# Mutating an antibody Fv against a BolA family transcriptional regulator

The target is a BolA family transcriptional regulator from Pseudomonadota, possibly a single domain of it (residues unprefixed): MEPSSRQDRITARLEQTFSPTTLTVRDVSAQHYGHAGWREGGETHFEVEILADELTALGRVDAHRRINDALADELEAGLHALQIKVLR

The starting Fv (heavy chain H:, light chain L:, each numbered sequentially): VH: QVQLPESGPRLVKPSETLSLTCSVSGEFIFIRGYWWTWIRQHPGKGLEWIGNITYDEFSNYSPSLKTRLTISIDTSKNQFYLRLNSATAADTAVYYCARSLNYLYFPADPEEETDVWGQGTTVTVSS VL: DIVMTQSPLSLPVTPGEPASISCRSSQSHSKYFLYDYLDWYLQKPGQSPQLLIYLADIRASGVPDRFSGSGSGTYFTLKISRVEAEDVGVYYCMQDSGFGRTFGQGTKVEIK

Predicted structure:
């Protein structure tokens, strides 16, 4: 309905956009936030593993672009690191 | 054409702060999509990543340096900075600034898919 | 946490020969997924480093197709199909963990 965390919002957006067979979204922000000039309770670093037919049909740069496009609102709102593994 | 000249004092005394400026020309530093990065190279040695910063002041620091390290950015001056406190002789190196690819963002033009590096500046820490 | 180990550290080649350099990451803790976020750089004598390959196997803008990258996870290879005199210098791999970047120690390629 209205996900409260960035992790929930990323998960919901990727499920809506790609209908993945597998999706793992992890907030890893606590591992490296120490010296950022901003700190709003984390939610800046995420890891994503995703299996979706339309993504596996793309080259890796195009798959990254498609995922970044889907997450544009989060990138503008403070998502600073996203590591993506497109599963096959 | 984007250029990233480094500037600052080339001789620093032990215990003083090492301070460098990277001046970016040919594009605006406030665009997102890049890491603004500091790297150094000790005499006769390989490259060592120091840290980076985004235009909105999010930064990452090398764990070995983070207790002494500050990287900052001033988008109005189109510059970003390195400050390394409590300098020792082990900090003697060539210092580079760079615009590094950020894998969250790829430019629409594939010809822009590369790094840009400054020419480097040698900083010596000695009495 | 991550240590990048290159092999060999010194690689003499004859022009026209192929060359191959490997890069292996350590995994001291299992808190990181080591994705294919590995880059290759060349530092020619007297010059700043330049990006050759990013995302393990994608050539950066302006890089000749004699350079190719491969590998995933913890083991990566850079190949030069036919070394030219202008290819001499020190080659570095660099892995991005999402929390910072780490260079390998370098591989010196020289004509001999």
């Amino acid at each position: 309905m209205e996900p409260s965390s960035r992790q929930d919002r990323i998960t919901a957006r990727l499920e809506q956009t790609f209908s993945p067979t597998t999706l793992t979204v992890r907030d890893v922000s606590a591992q490296h936030y120490g010296h950022a000039g901003w700190r709003e309770g984390g939610e800046t670093h995420f890891e994503v593993e995703i299996l979706a037919d339309e993504l596996t049909a793309l080259g890796r740069v195009d798959a990254h672009r498609r995922i970044n496009d889907a997450l544009a609102d989060e990138l503008e709102a403070g998502l600073h690191a996203l590591q993506i593994k497109v599963l096959r | 054409q984007v250029q990233l000249p480094e500037s600052g004092p080339r001789l620093v005394k032990p215990s003083e702060t090492l301070s460098l400026t990277c001046s970016v020309s040919g594009e605006f530093i406030f665009i997102r999509g890049y890491w603004w990065t500091w790297i150094r190279q000790h005499p006769g040695k390989g490259l060592e990543w120091i840290g980076n910063i985004t235009y909105d002041e999010f930064s990452n620091y090398s764990p070995s340096l983070k207790t002494r390290l500050t990287i900052s950015i001033d988008t109005s001056k189109n510059q970003f900075y390195l400050r390394l406190n409590s300098a020792t002789a082990a900090d003697t190196a060539v210092y580079y600034c760079a615009r590094s690819l950020n894998y969250l963002y790829f430019p629409a033009d594939p010809e822009e898919e590369t790094d840009v590096w400054g020419q480097g500046t040698t900083v010596t820490v000695s009495s | 946490d991550i240590v990048m180990t290159q092999s060999p550290l010194s690689l003499p080649v004859t022009p026209g020969e192929p060359a191959s350099i490997s890069c292996r990451s350590s995994q001291s803790h299992s808190k990181y997924f080591l994705y294919d976020y590995l880059d290759w750089y060349l530092q020619k004598p007297g010059q700043s480093p330049q990006l050759l390959i990013y995302l393990a196997d994608i050539r950066a803008s302006g890089v000749p197709d004699r350079f190719s990258g491969s590998g995933s996870g913890t083991y990566f290879t850079l190949k030069i199909s036919r070394v030219e005199a202008e290819d001499v210098g020190v080659y570095y791999c660099m892995q991005d963990s999402g929390f910072g970047r780490t260079f390998g120690q370098g591989t010196k390629v020289e004509i001999k």

Nothing here has been tested at the bench, so all structures and effects on binding are a model's predictions.

## L:L55F

The first design, L:L55F, is predicted to bind better than the starting Fv. In CDR-L2, L:Leu55 offers only a backbone hydrogen bond to Arg60. Phenylalanine keeps that bond and lays its ring against Arg60, Val61 and His64, on a target helix. The added packing probably outweighs the loss of the L:Asp36–Lys85 salt bridge and the L:Phe33–Arg26 contact. This design becomes the current lead.

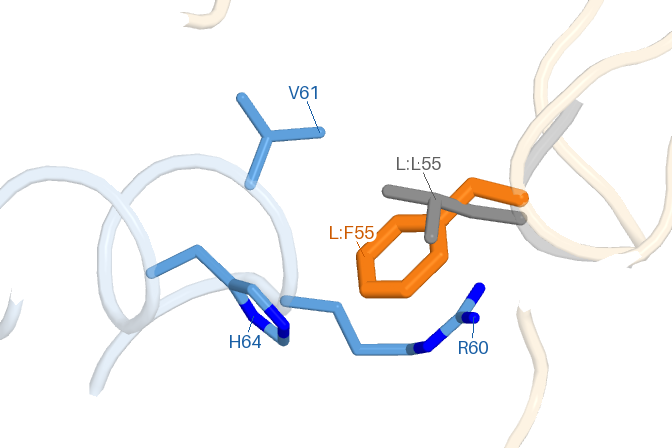
L:L55F beside Arg60, Val61 and His64, with the old side chain in gray, the new one in orange and target residues in blue. Each close-up shows one of several predicted models, with close polar atoms joined by dashes; the discussion ignores those that don't recur across predictions.

## H:P107G

H:P107G, in CDR-H3, is expected to hurt badly. The proline's backbone hydrogen-bonds to Arg65, whereas the glycine design cannot be placed reliably on the target. Glycine could make the same bond, so I suspect that what it lacks is proline's stiffening of the loop.

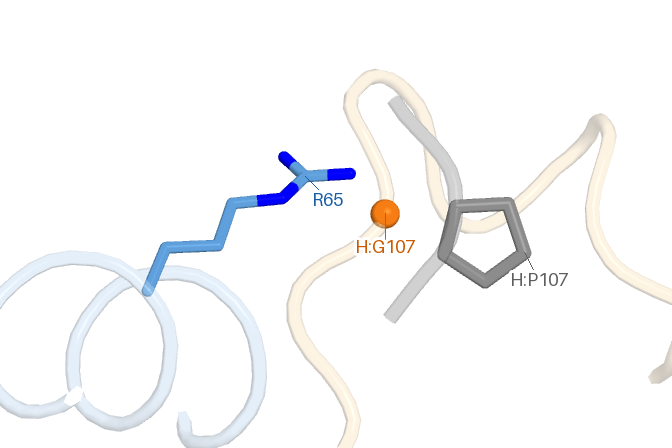
H:P107G, shown with Arg65.

## H:D56L

With H:D56L, predicted binding is essentially unchanged. H:Asp56 in CDR-H2 only grazes His80, and leucine finds no lasting contact. Charge seems to matter little at this peripheral spot, and the aspartate stays.

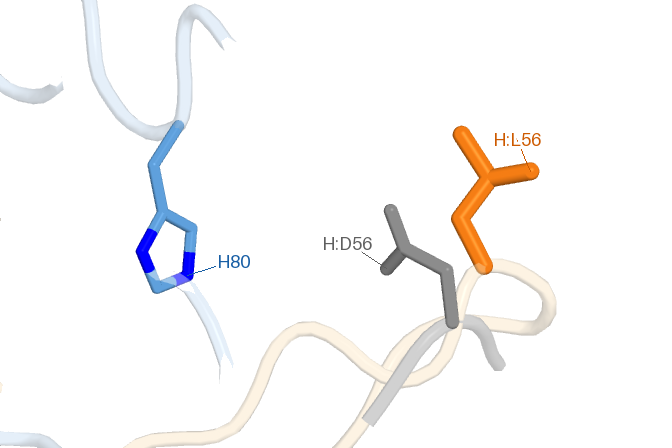
H:D56L, shown with His80.

## H:Y105A

The H:Y105A design is predicted to bind worse. H:Tyr105 in CDR-H3 brushes Asn68 and Leu75, and alanine retains just the light touch on Asn68. The backbone hydrogen bonds from L:Asp96 to Gln83 and from L:Gly98 to His45 also disappear. The ring may therefore help seat the whole Fv, beyond what its own contacts suggest.

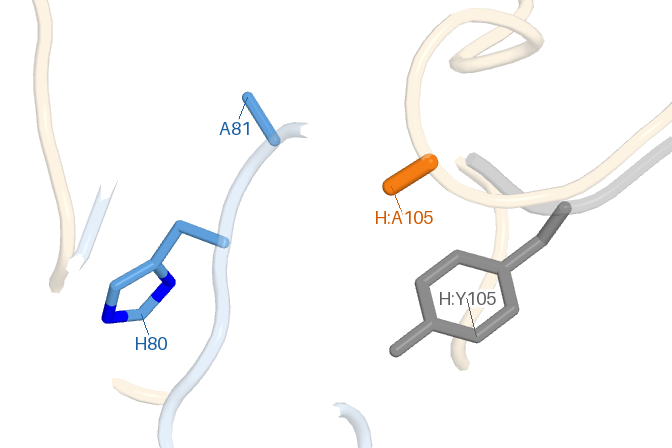
H:Y105A near His80 and Ala81, with the old binder overlaid on the new pose.

## L:Y35Q

L:Y35Q is expected neither to help nor to hurt. The CDR-L1 tyrosine lies across Glu47, Gln83 and Ile84 on the target's strands, while glutamine rests against Lys85. Nearby L:Phe33 picks up Gln83 and Ile84, which may compensate. The mutation is not kept.

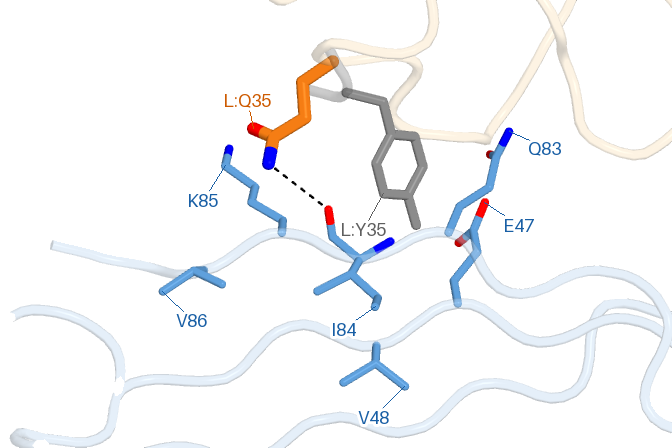
L:Y35Q among Glu47, Gln83, Ile84 and Lys85.

## L:F55T

L:F55T is predicted to bind far worse. The lead's ring covers Arg60, Val61 and His64, but with threonine no dependable complex emerges. A short, polar side chain presumably cannot cover that stretch of helix.

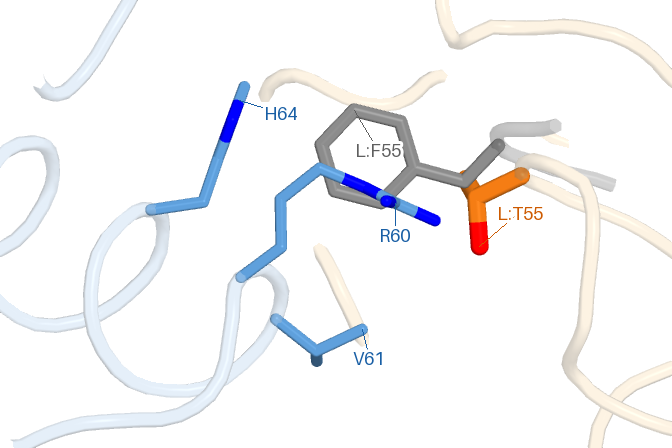
L:F55T, shown with Arg60, Val61 and His64.

## H:F58Q

Worse binding is predicted for H:F58Q. In CDR-H2, H:Phe58 nestles among His32, Gly37, His45 and His80. Glutamine hydrogen-bonds to His80 and sits against it, but gives up the rest. The L:Asp36–Lys85 salt bridge returns, while the H:Leu104–His80 contact and the L:Gly98–His45 bond go. A broad ring apparently suits this histidine-rich patch better than an amide does.

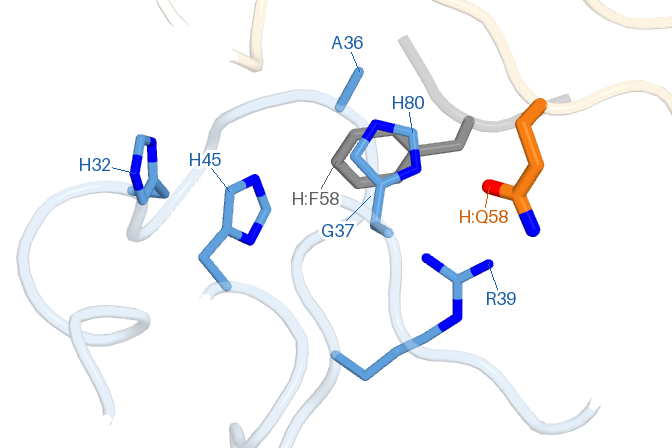
H:F58Q among His32, Gly37, His45 and His80.

## L:F55N

L:F55N is expected to hurt severely. With asparagine in place of the ring on Arg60, Val61 and His64, the Fv finds no trustworthy orientation. Asparagine is close in shape to the original leucine, which did dock, so polarity looks like the problem as much as size.

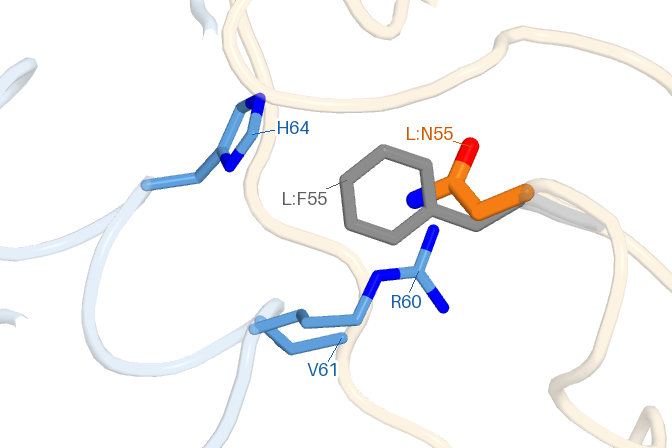
L:F55N overlaid on the earlier design's pose, with Arg60, Val61 and His64.

## H:F106L

H:F106L is expected to help, and it becomes the current lead. The CDR-H3 phenylalanine presses on Val61 and His64, whereas leucine only skims Val61 and Arg65. L:Phe33 regains Arg26, but the H:Leu104–His80, L:Asp96–Gln83 and L:Phe99–Val28 contacts drop out. These changes do not account for the gain. Perhaps a smaller hydrophobic residue fits more easily on a helix that L:Phe55 also occupies.

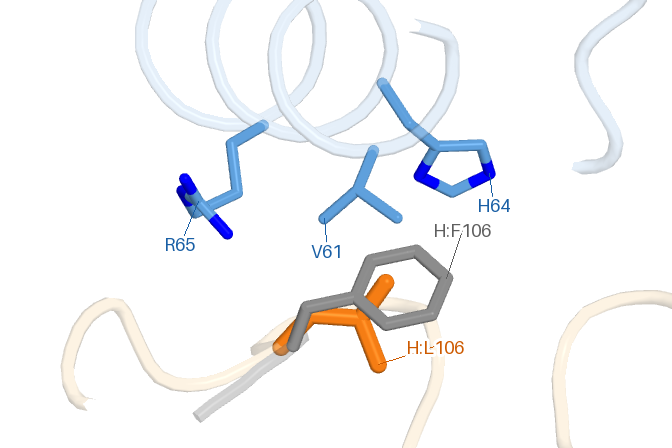
H:F106L beside Val61, His64 and Arg65.

## L:D96T

Predicted binding holds level with L:D96T, in CDR-L3. Aspartate and threonine alike make only glancing contact with Gln83, so the charge seems dispensable. CDR-H3 gains packing on His80, His64 and Val61 but loses the H:Pro107–Arg65 bond. The current lead stands.

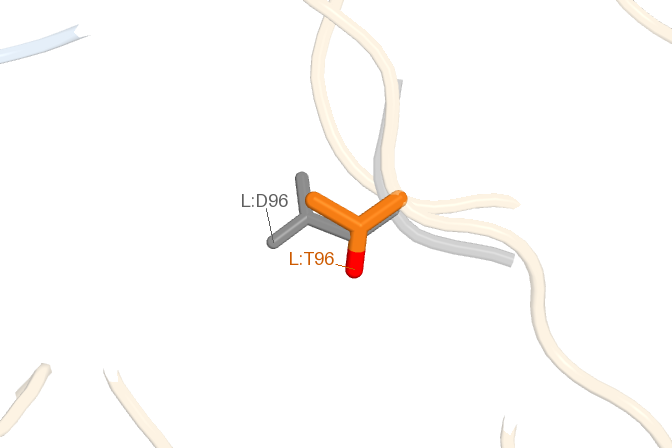
L:D96T, with no target residue near enough to be drawn.

## H:Y105L

The H:Y105L design is predicted to bind much worse. In the current lead the tyrosine rests on Leu75, and leucine abandons that contact, merely brushing Asn68. Its neighbors H:Leu104 and H:Leu106 pick up His80 and His64, and L:Gly98 bonds to His32, but L:Phe33 loses Arg26 and L:Phe99 loses His45. Taken with the alanine result, this suggests that hydrophobicity alone cannot replace the ring's shape and reach.

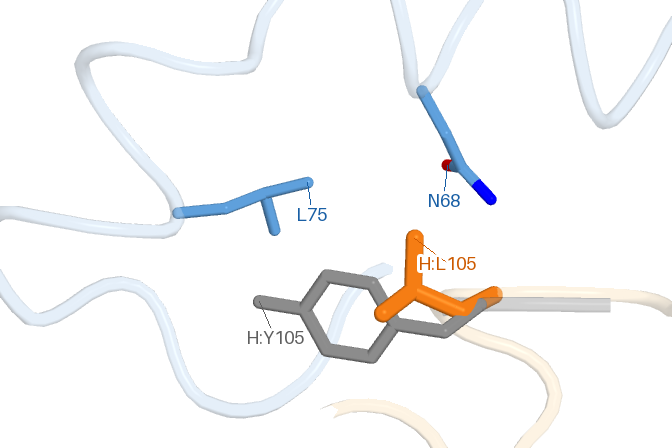
H:Y105L, shown with Asn68 and Leu75.

## L:Y37N

L:Y37N is expected to hurt a great deal. This CDR-L1 tyrosine spans helix and strand, hydrogen-bonding to His64 and the Ile84 backbone while packing against His64 and Gln83. Asparagine manages a single hydrogen bond to Gln83, and the H:Tyr103–Asn68 bond is lost too. It is probably too short to bridge the two surfaces, and new contacts with His80 and Val28 elsewhere do not make up for that.

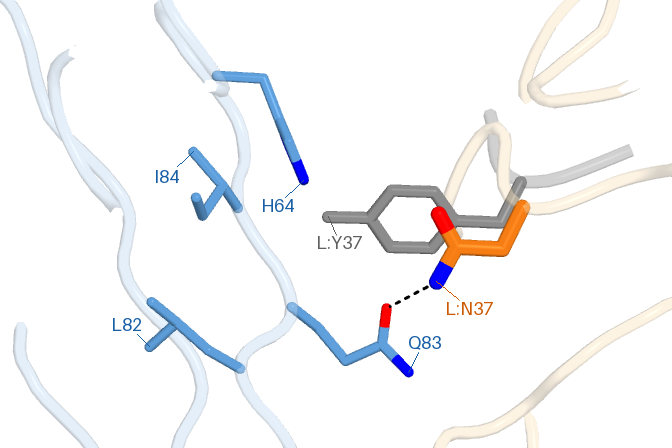
L:Y37N among His64, Leu82, Gln83 and Ile84.

## L:F55E

Far worse binding is also predicted for L:F55E. One might expect glutamate to pair with Arg60, yet once the ring's packing on Arg60, Val61 and His64 is gone, no credible complex forms. As with threonine and asparagine, the likely reason is that this site needs nonpolar bulk.

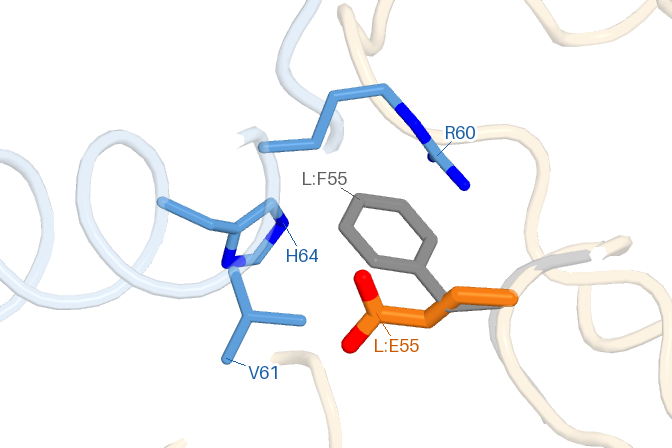
L:F55E overlaid on the earlier design's pose, with Arg60, Val61 and His64.

## L:D57E

L:D57E makes no real difference to predicted binding. Both acids form a salt bridge from CDR-L2 to Arg60, and the longer glutamate also leans on it. H:Leu106 gains Val61 while H:Pro107 loses its bond to Arg65. Either length seems to serve, and the aspartate is retained.

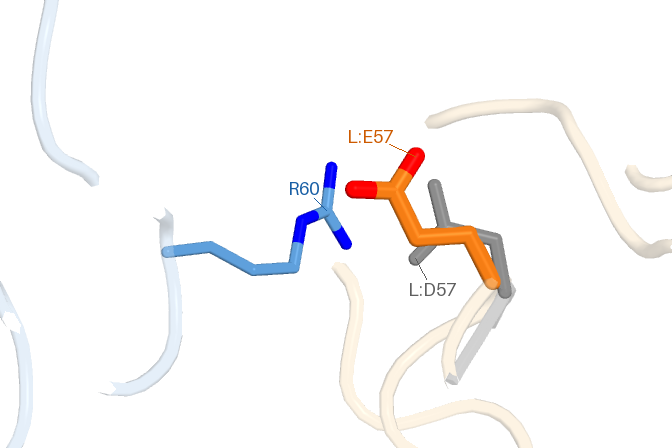
L:D57E, shown with Arg60.

## H:L104P

H:L104P is predicted to bind considerably worse. The CDR-H3 leucine packs against Leu75 and Leu82, and its backbone hydrogen-bonds to Asn68. Proline keeps Leu82 and the bond but no longer reaches Leu75, and H:Tyr103 lets go of Asn68. New contacts with Arg39, His64 and Val28 elsewhere do not rescue it. Proline probably underfills the hydrophobic patch and may also distort the loop.

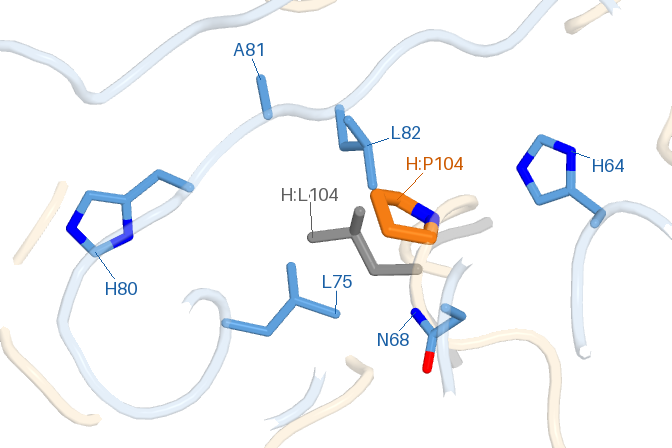
H:L104P among Asn68, Leu75, His80 and Leu82.

## H:Y103W

H:Y103W, next door in CDR-H3, is expected to hurt badly. H:Tyr103 uses its backbone to hydrogen-bond to His64 and Asn68, while tryptophan makes only faint contact with Asn68. Because those bonds come from the main chain, I infer that the larger ring pushes the loop out of position.

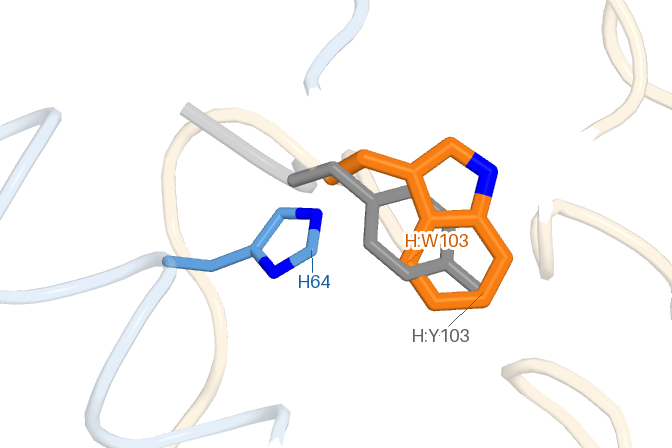
H:Y103W, shown with His64.

## L:I58A

The L:I58A design is predicted to bind better and takes over as the current lead. The CDR-L2 isoleucine sits against Val61, which alanine scarcely reaches. H:Leu106 now settles onto Val61 and His64, and H:Leu104 onto His80, although the H:Pro107–Arg65 bond is lost. Trimming the side chain may relieve crowding around Val61. Similar shifts came with the neutral L:D96T, however, so they cannot be the whole explanation.

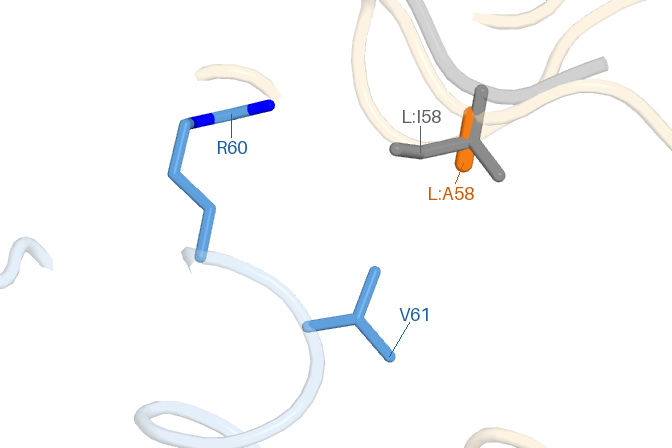
L:I58A beside Arg60 and Val61.

## H:Y105Q

H:Y105Q is expected to hurt. Glutamine leaves the tyrosine's place on Leu75 to lie against His80 and hydrogen-bond to the Leu79 backbone. H:Leu104 trades Leu75 for Ala81 and a main-chain bond with Leu82, and H:Arg32 moves onto Leu75. Both H:Tyr103 and H:Leu104 lose their bonds to Asn68. As with alanine and leucine, the ring seems necessary to keep the interface in register.

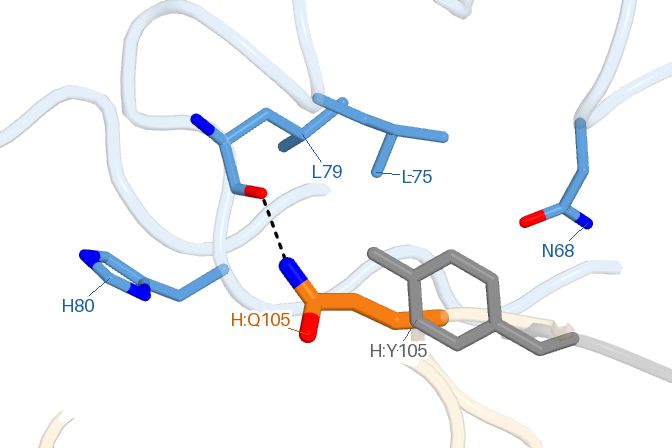
H:Y105Q near Asn68, Leu75, Leu79 and His80, with the old binder overlaid on the new pose.

## The resulting design and what the target favors

The best design overall is L:L55F + H:F106L + L:I58A. It is predicted to bind far better than the starting Fv, and its interface is modelled with confidence.

Its sequences are: VH: QVQLPESGPRLVKPSETLSLTCSVSGEFIFIRGYWWTWIRQHPGKGLEWIGNITYDEFSNYSPSLKTRLTISIDTSKNQFYLRLNSATAADTAVYYCARSLNYLYLPADPEEETDVWGQGTTVTVSS VL: DIVMTQSPLSLPVTPGEPASISCRSSQSHSKYFLYDYLDWYLQKPGQSPQLLIYFADARASGVPDRFSGSGSGTYFTLKISRVEAEDVGVYYCMQDSGFGRTFGQGTKVEIK

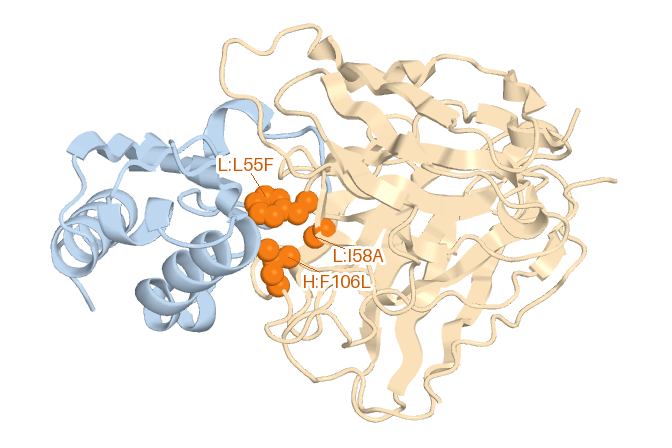
The final complex, with the target in pale blue, the binder in pale orange and the side chains that differ from the start as orange spheres.

The predictions favor a large hydrophobic side chain on the helix face of Arg60, Val61 and His64. Phenylalanine does best at L:55, while the polar and acidic residues tried there all lose a reliable complex. Nearby, smaller residues are preferred, with leucine at H:106 and alanine at L:58. Either acid at L:57 can pair with Arg60.

The middle of the interface appears to depend on L:Tyr37 bridging His64 and Ile84, and on the shape of CDR-H3. There the predictions favor H:Tyr103 and H:Leu104 holding their backbone against Asn68, H:Leu104 and H:Tyr105 covering Leu75, and proline at H:107. They argue against tryptophan at H:103, proline at H:104, glycine at H:107 and removing the ring at H:105 or L:37.

The patch around His45 and His80 favors the phenylalanine at H:58, while H:56, L:35 and L:96 each tolerate the one substitution tried. Overall, the predictions reward well-fitted rings and nonpolar packing, and trading a ring for a new polar contact never improves on the lead.